Student: The target is a pyocin activator PrtN family protein from Burkholderiales, possibly one domain of it: MTDTKNILGEDMLPLNDIAEQVFNITPRIAQRKAATNTLPIPAFRINGTRKGPLYVLRDDLEKWIKDRTERAKSQHRKMQAV

The starting nanobody is: QVQLVETGGGLVQAGGSLRLSCAASGRIFKYLYMAWFRQAPGTEREFVALIDYDGSTNYADSVKGRFVISRDNDKNMAYLQMNSLKSEDTAIYYCGALWLSSSGGRPLASEILYWGQGTQVTVSS

Predicted starting complex, target first:
Amino acid sequence: MTDTKNILGEDMLPLNDIAEQVFNITPRIAQRKAATNTLPIPAFRINGTRKGPLYVLRDDLEKWIKDRTERAKSQHRKMQAV
Amino acid sequence: QVQLVETGGGLVQAGGSLRLSCAASGRIFKYLYMAWFRQAPGTEREFVALIDYDGSTNYADSVKGRFVISRDNDKNMAYLQMNSLKSEDTAIYYCGALWLSSSGGRPLASEILYWGQGTQVTVSS
Repeated sequence: MTDTKNILGEDMLPLNDIAEQVFNITPRIAQRKAATNTLPIPAFRINGTRKGPLYVLRDDLEKWIKDRTERAKSQHRKMQAV
Repeated sequence: QVQLVETGGGLVQAGGSLRLSCAASGRIFKYLYMAWFRQAPGTEREFVALIDYDGSTNYADSVKGRFVISRDNDKNMAYLQMNSLKSEDTAIYYCGALWLSSSGGRPLASEILYWGQGTQVTVSS
């Protein structure tokens, strides 16, 4: 519920909270993709533990969303330009 | 995907008040910017109010001081308290959600990732 910040003051989001609505995958699949380094953005654990929740940086997520939005807008403009 | 559902619209006399509610689905609500837009017949959707994920707010000049946007992250709800309503406030009101505003405080309608279906507000004189 409360947002988590790292030592640099950057907001972190729990991967399990965003997996379904942002990446369109289950949390279990998101955990597997994090382990195989196949998520579109980096995911990590706090304090280097082998257990515990995985997080992404909010800035990385926002950048990825923005890049996808710009790609969609560019494709729309190309279809309009005929 | 985030589903948004607006409620609370209706008919009200000028000078009256209404409170709109926006219920959101899922776990990412607390990370989103939430916005209200409105659309009168024959016009484009117009920005009304924004609340970011940390509670900071921004308002269109036409509603500042009369409307208050708020959120309840535990209930996945956003609200728009509309006071001192005028006939020019008559419109369909839409709840929207986005990750960030490129305008620094007034999102464009094109920046909204998820829209509700809208709720009608009619202010009679």

Where do they meet?

Tutor: At a mostly helical site. Numbering runs sequentially along each chain. The binder's CDR3 Trp99 lies against target Leu13, Val22, Arg58, Leu61 and Ile65. In CDR1, Arg27 forms a salt bridge with target Asp17, Ile28 meets target Ile18, Gln21 and Val22, and Tyr31 covers target Leu13 and Pro14 while hydrogen-bonding to Asp17. CDR2 Tyr53 rests against target Arg58. All structures and binding effects here are calculated, not measured.

Student: What does p.Gly26Ala/p.Tyr53Arg do to the nanobody?

Tutor: It is predicted to destabilize the complex. Gly26 only grazes target Gln21, while the Tyr53 swap puts a positive charge where a ring met target Arg58. Repulsion is plausible, but the variant has no reliable placement to inspect.

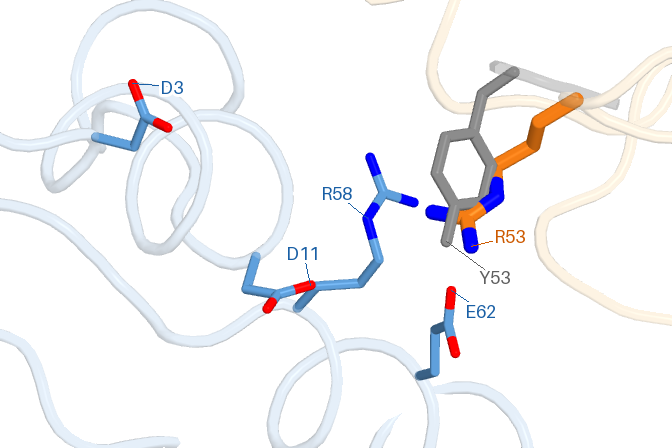
The p.Tyr53Arg swap near target Asp11, Arg58 and Glu62, with the old side chain gray, the new one orange and target residues blue. In every panel, a dashed line is a polar contact in that particular model; the text goes by what most predictions agree on, which may be fewer bonds.

Student: And p.Ile28Arg/p.Tyr53His/p.Trp99Met?

Tutor: That underperforms in silico, with no dependable docking. Charge enters Ile28's largely greasy surroundings and two aromatic contacts shrink, so any of the three could be responsible.

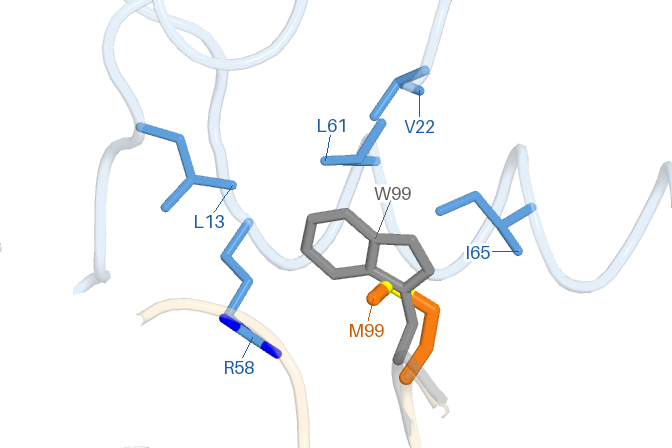
The p.Trp99Met swap, overlaid on the baseline pose, with target Leu13, Val22, Arg58, Leu61 and Ile65.

Student: How about p.Ile28His/p.Trp99Val?

Tutor: The calculation disfavors it and leaves the pose uncertain. Histidine is more polar than isoleucine, and valine probably cannot span the target surface that tryptophan covers.

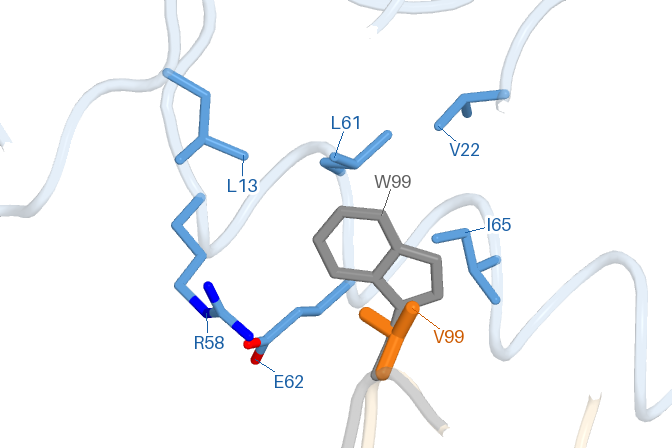
The p.Trp99Val swap, overlaid on the baseline pose, near target Leu13, Val22, Leu61 and Ile65.

Student: What about p.Tyr31Trp/p.Trp99Val?

Tutor: It is predicted to diminish binding, again without a trustworthy pose. Besides the reduced bulk at 99, position 31 loses the hydroxyl suited to bonding with target Asp17.

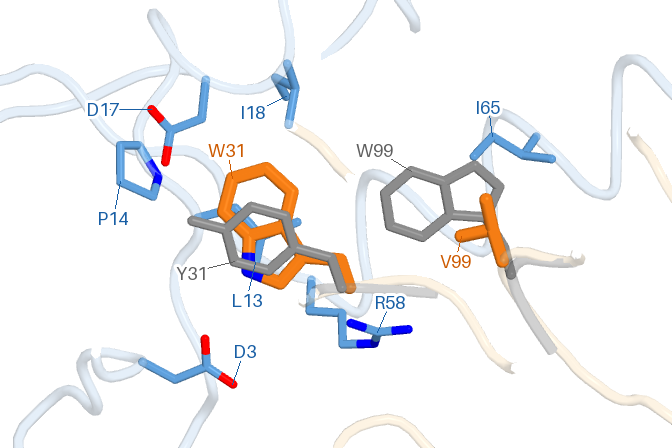
The p.Tyr31Trp/p.Trp99Val swaps, overlaid on the baseline pose, near target Leu13, Pro14, Asp17 and Ile65.

Student: What happens with p.Gly26Arg/p.Lys30Pro/p.Leu100Phe?

Tutor: The variant underperforms in silico and cannot be placed reliably. Lys30 lies against target Met1, and Leu100 only brushes target Glu62. Losing glycine and adding proline might distort CDR1.

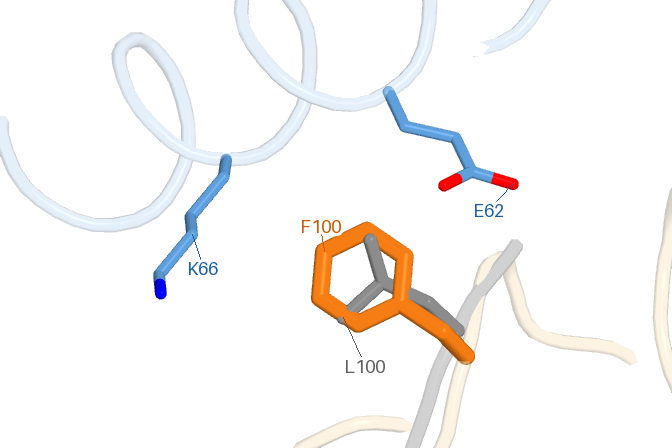
The p.Leu100Phe swap, overlaid on the baseline pose, beside target Glu62 and Lys66.

Student: And p.Gly26Ser/p.Tyr31Val/p.Leu100Arg?

Tutor: It is disfavored by the calculation, with its docking unresolved. Valine lacks the ring and hydroxyl that Tyr31 offers target Leu13, Pro14 and Asp17, though the other swaps may contribute.

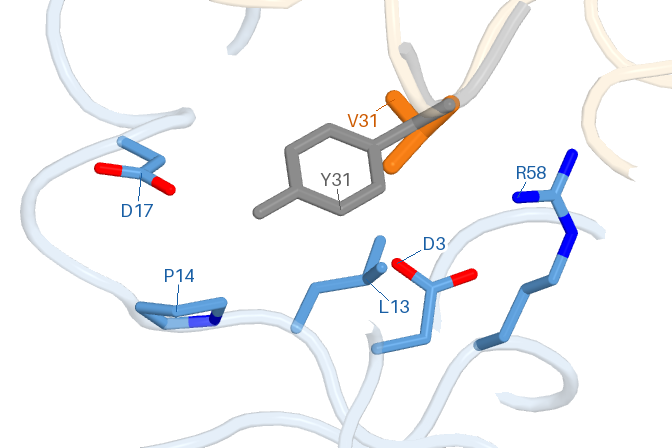
The p.Tyr31Val swap, overlaid on the baseline pose, near target Leu13, Pro14 and Asp17.

Student: What of p.Asp54Ser/p.Arg106Val/p.Tyr114Asp?

Tutor: This is predicted to stabilize the complex and becomes the baseline. Ser54 now skims target Met1, position 106 stays out of contact, and position 114 gives up a faint touch on target Gln21. That glutamine gains a hydrogen bond from binder Trp99 but loses those to the backbones of binder Gln1 and Arg27. The contacts do not clearly explain the gain.

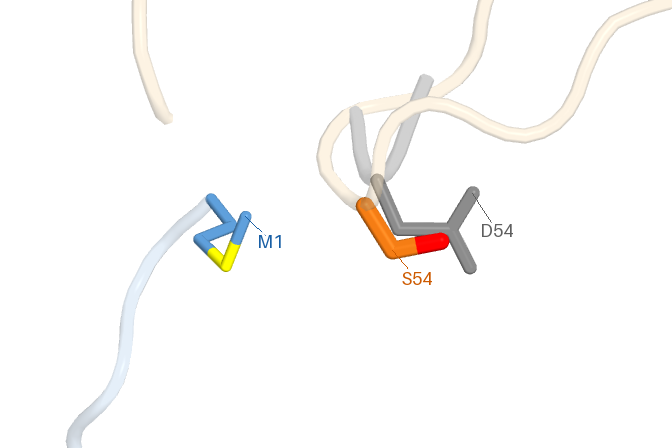
The p.Asp54Ser swap beside target Met1.

Student: How does p.Lys30Arg/p.Leu100Ile/p.Ser110Asp compare?

Tutor: It underperforms the new baseline in silico. Arg30 leaves the target's N-terminus, Ile100 adds target Lys66 to its Glu62 and Ile65 contacts, and Asp110 forms a salt bridge with target Lys73. However, hydrogen bonds disappear between binder Tyr53 and target Asp11, and between Trp99's backbone and target Arg58. Those losses may outweigh the additions.

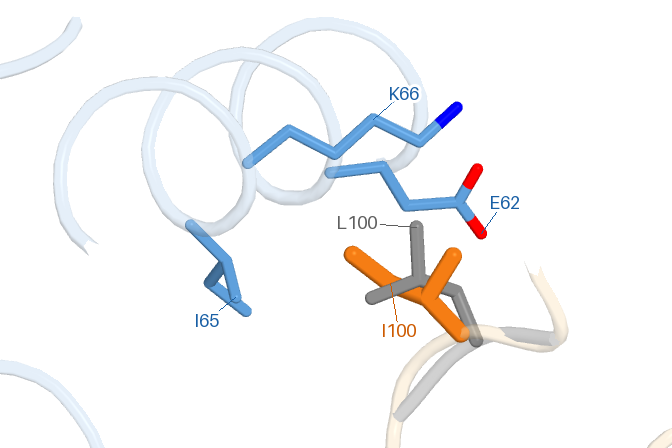
The p.Leu100Ile swap with target Glu62, Ile65 and Lys66.

Student: And p.Arg27Asn/p.Lys30Phe/p.Ser54Leu?

Tutor: It is predicted to diminish binding sharply, and no credible pose emerges. Positions 30 and 54 hardly reach the target, whereas Arg27 bonds to target Asp17 and the Asn16 backbone. Neutral asparagine cannot keep the salt bridge, making it the likeliest suspect.

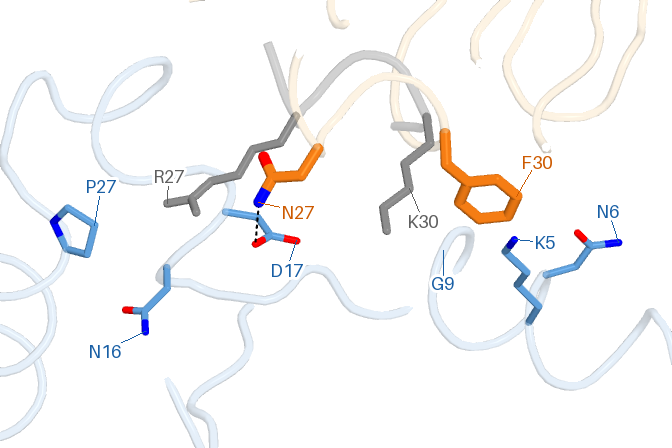
The p.Arg27Asn/p.Lys30Phe swaps near target Lys5, Asn16 and Asp17.

Student: What does p.Leu100Ile/p.Leu108Ala/p.Leu113Asp give?

Tutor: It is predicted to boost binding, so these swaps are carried forward. Ile100 trades target Ile65 for Lys66 and keeps Glu62; Ala108 and Asp113 make no steady contact. The backbones of binder Gln1 and Ser25 gain hydrogen bonds to target Gln21, while Trp99 loses its bond to Gln21 and Tyr53 its bond to target Asp11. Ile100 also appeared in a disfavored variant, so it cannot take the credit alone.

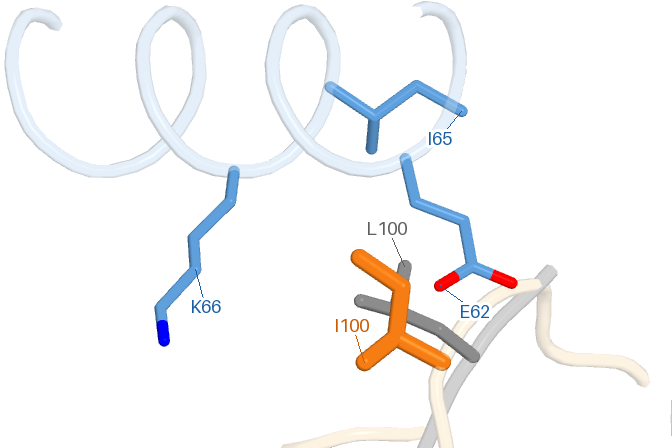
The p.Leu100Ile swap alongside target Glu62, Ile65 and Lys66.

Student: What about p.Tyr33Val/p.Tyr53Phe?

Tutor: The calculation strongly disfavors it. CDR1 position 33 loses a light touch on target Arg58, while Phe53 keeps that arginine and adds target Glu10. Such small changes hardly explain the drop; perhaps Tyr33 supports the loops, or Tyr53's hydroxyl matters.

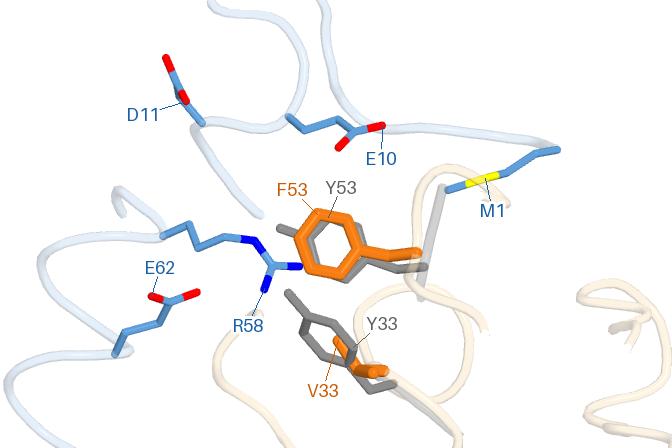
The p.Tyr33Val/p.Tyr53Phe swaps near target Glu10, Asp11 and Arg58.

Student: And p.Arg27Asn/p.Ile28His/p.Tyr53Gly?

Tutor: It is predicted to destabilize the complex greatly, leaving no reliable arrangement. It removes the charge facing target Asp17, the aliphatic group against target Ile18 and the ring against target Arg58 all at once.

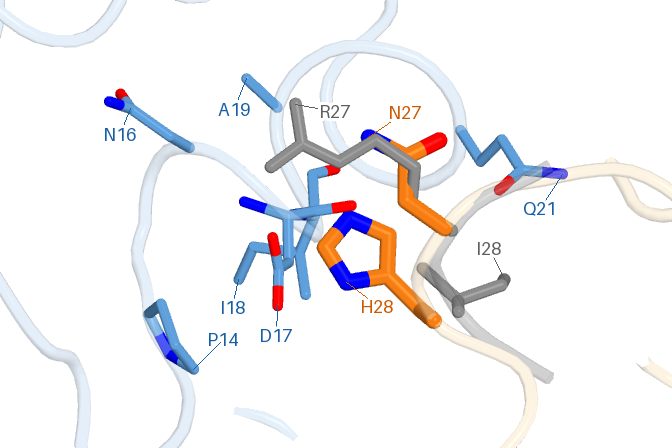
The p.Arg27Asn/p.Ile28His swaps, overlaid on the baseline pose, near target Asp17, Ile18 and Gln21.

Student: How does p.Asp52Ser/p.Ser101Val fare?

Tutor: It outperforms in silico and becomes the baseline. Neither position, in CDR2 and CDR3 respectively, holds a steady target contact before or after. Any effect is presumably indirect, perhaps through loop shape.

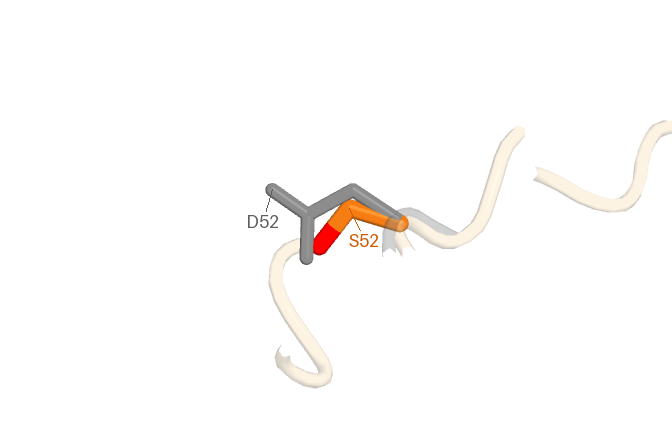
The p.Asp52Ser swap, with no target residue close enough to draw.

Student: What about p.Tyr31Ile/p.Ser54Arg?

Tutor: Binding is predicted to diminish greatly, and the pose becomes uncertain. Ser54 has no steady partner here, while isoleucine cannot replace Tyr31's side-chain hydrogen bond to target Asp17. That fits the other swaps at 31, though none was tested alone.

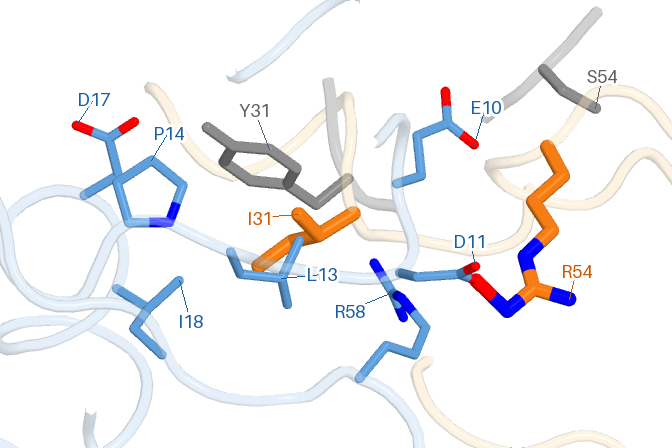
The p.Tyr31Ile/p.Ser54Arg swaps near target Asp11, Leu13, Pro14 and Asp17.

Student: And p.Ser52Ala/p.Ser54Asp/p.Trp99Phe?

Tutor: It is disfavored by the calculation, though it stays docked. Ala52 touches nothing steadily, and Asp54 grazes target Met1. Phe99 keeps most of tryptophan's partners but exchanges target Val22 for Glu62, while binder Ile28 shifts from target Ile18 to Val22. The smaller ring may fill this patch less fully.

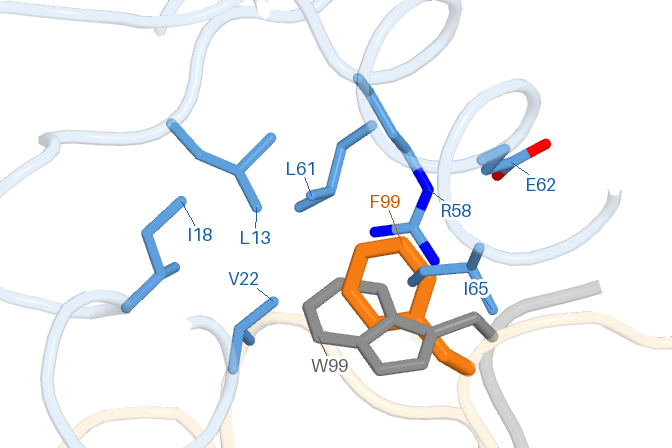
The p.Trp99Phe swap among target Leu13, Val22, Arg58, Leu61, Glu62 and Ile65.

Student: What does p.Ile28Thr/p.Tyr53Trp/p.Trp99Gln do?

Tutor: It underperforms badly in silico, with no convincing placement. Polar side chains replace the hydrophobic ones against target Ile18, Leu13 and Leu61, probably a poor match, and a bulkier ring must fit beside target Arg58.

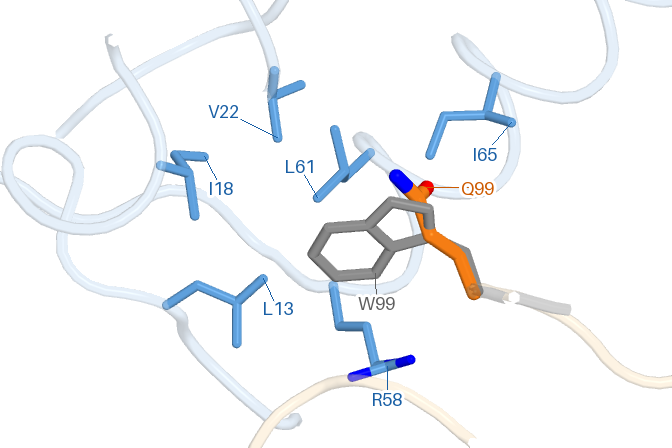
The p.Trp99Gln swap, overlaid on the baseline pose, near target Leu13, Val22, Leu61 and Ile65.

Student: And p.Gly26Asp/p.Arg27Gly/p.Tyr31Trp?

Tutor: The calculation heavily disfavors it and settles on no dependable pose. Both side chains that bond to target Asp17 are replaced, and a negative charge arrives nearby, which could compound the loss.

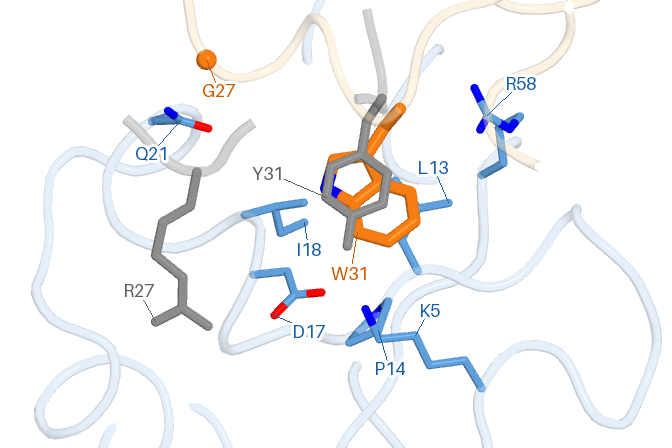
The p.Arg27Gly/p.Tyr31Trp swaps near target Leu13, Pro14, Asp17 and Gln21.

Student: Which design comes out best overall?

Tutor: The one carrying p.Asp52Ser/p.Asp54Ser/p.Leu100Ile/p.Ser101Val/p.Arg106Val/p.Leu108Ala/p.Leu113Asp/p.Tyr114Asp. It far outperforms the start in silico, with a moderately confident predicted interface. Its sequence is: QVQLVETGGGLVQAGGSLRLSCAASGRIFKYLYMAWFRQAPGTEREFVALISYSGSTNYADSVKGRFVISRDNDKNMAYLQMNSLKSEDTAIYYCGALWIVSSGGVPAASEIDDWGQGTQVTVSS

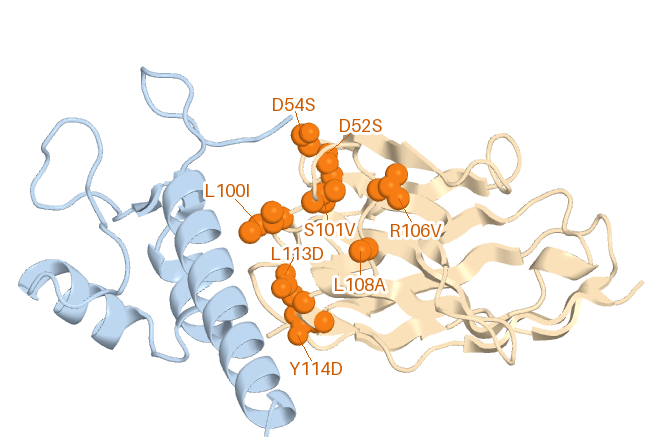
The whole final complex, with the target pale blue, the binder pale orange and side chains that differ from the start as orange spheres.

Student: So what does this target want from a binder?

Tutor: The predictions favor a large aromatic, Trp99, over the target's Leu13, Val22, Leu61 and Ile65 patch. They favor positive Arg27 and hydroxyl-bearing Tyr31 at target Asp17, aliphatic Ile28 against target Ile18, and Tyr53 against target Arg58. Binder backbone groups hydrogen-bond to target Gln21 and Arg58, and Ile100 lines target Glu62, Ile65 and Lys66.

Avoid shrinking the main hydrophobic contacts, making them more polar, or removing Asp17's partners, and be wary of changing binder Gly26, Lys30 or Tyr33. The predicted gains come from CDR2 and CDR3 swaps mostly outside direct contact. Since swaps always come in groups, each single-position preference remains an inference.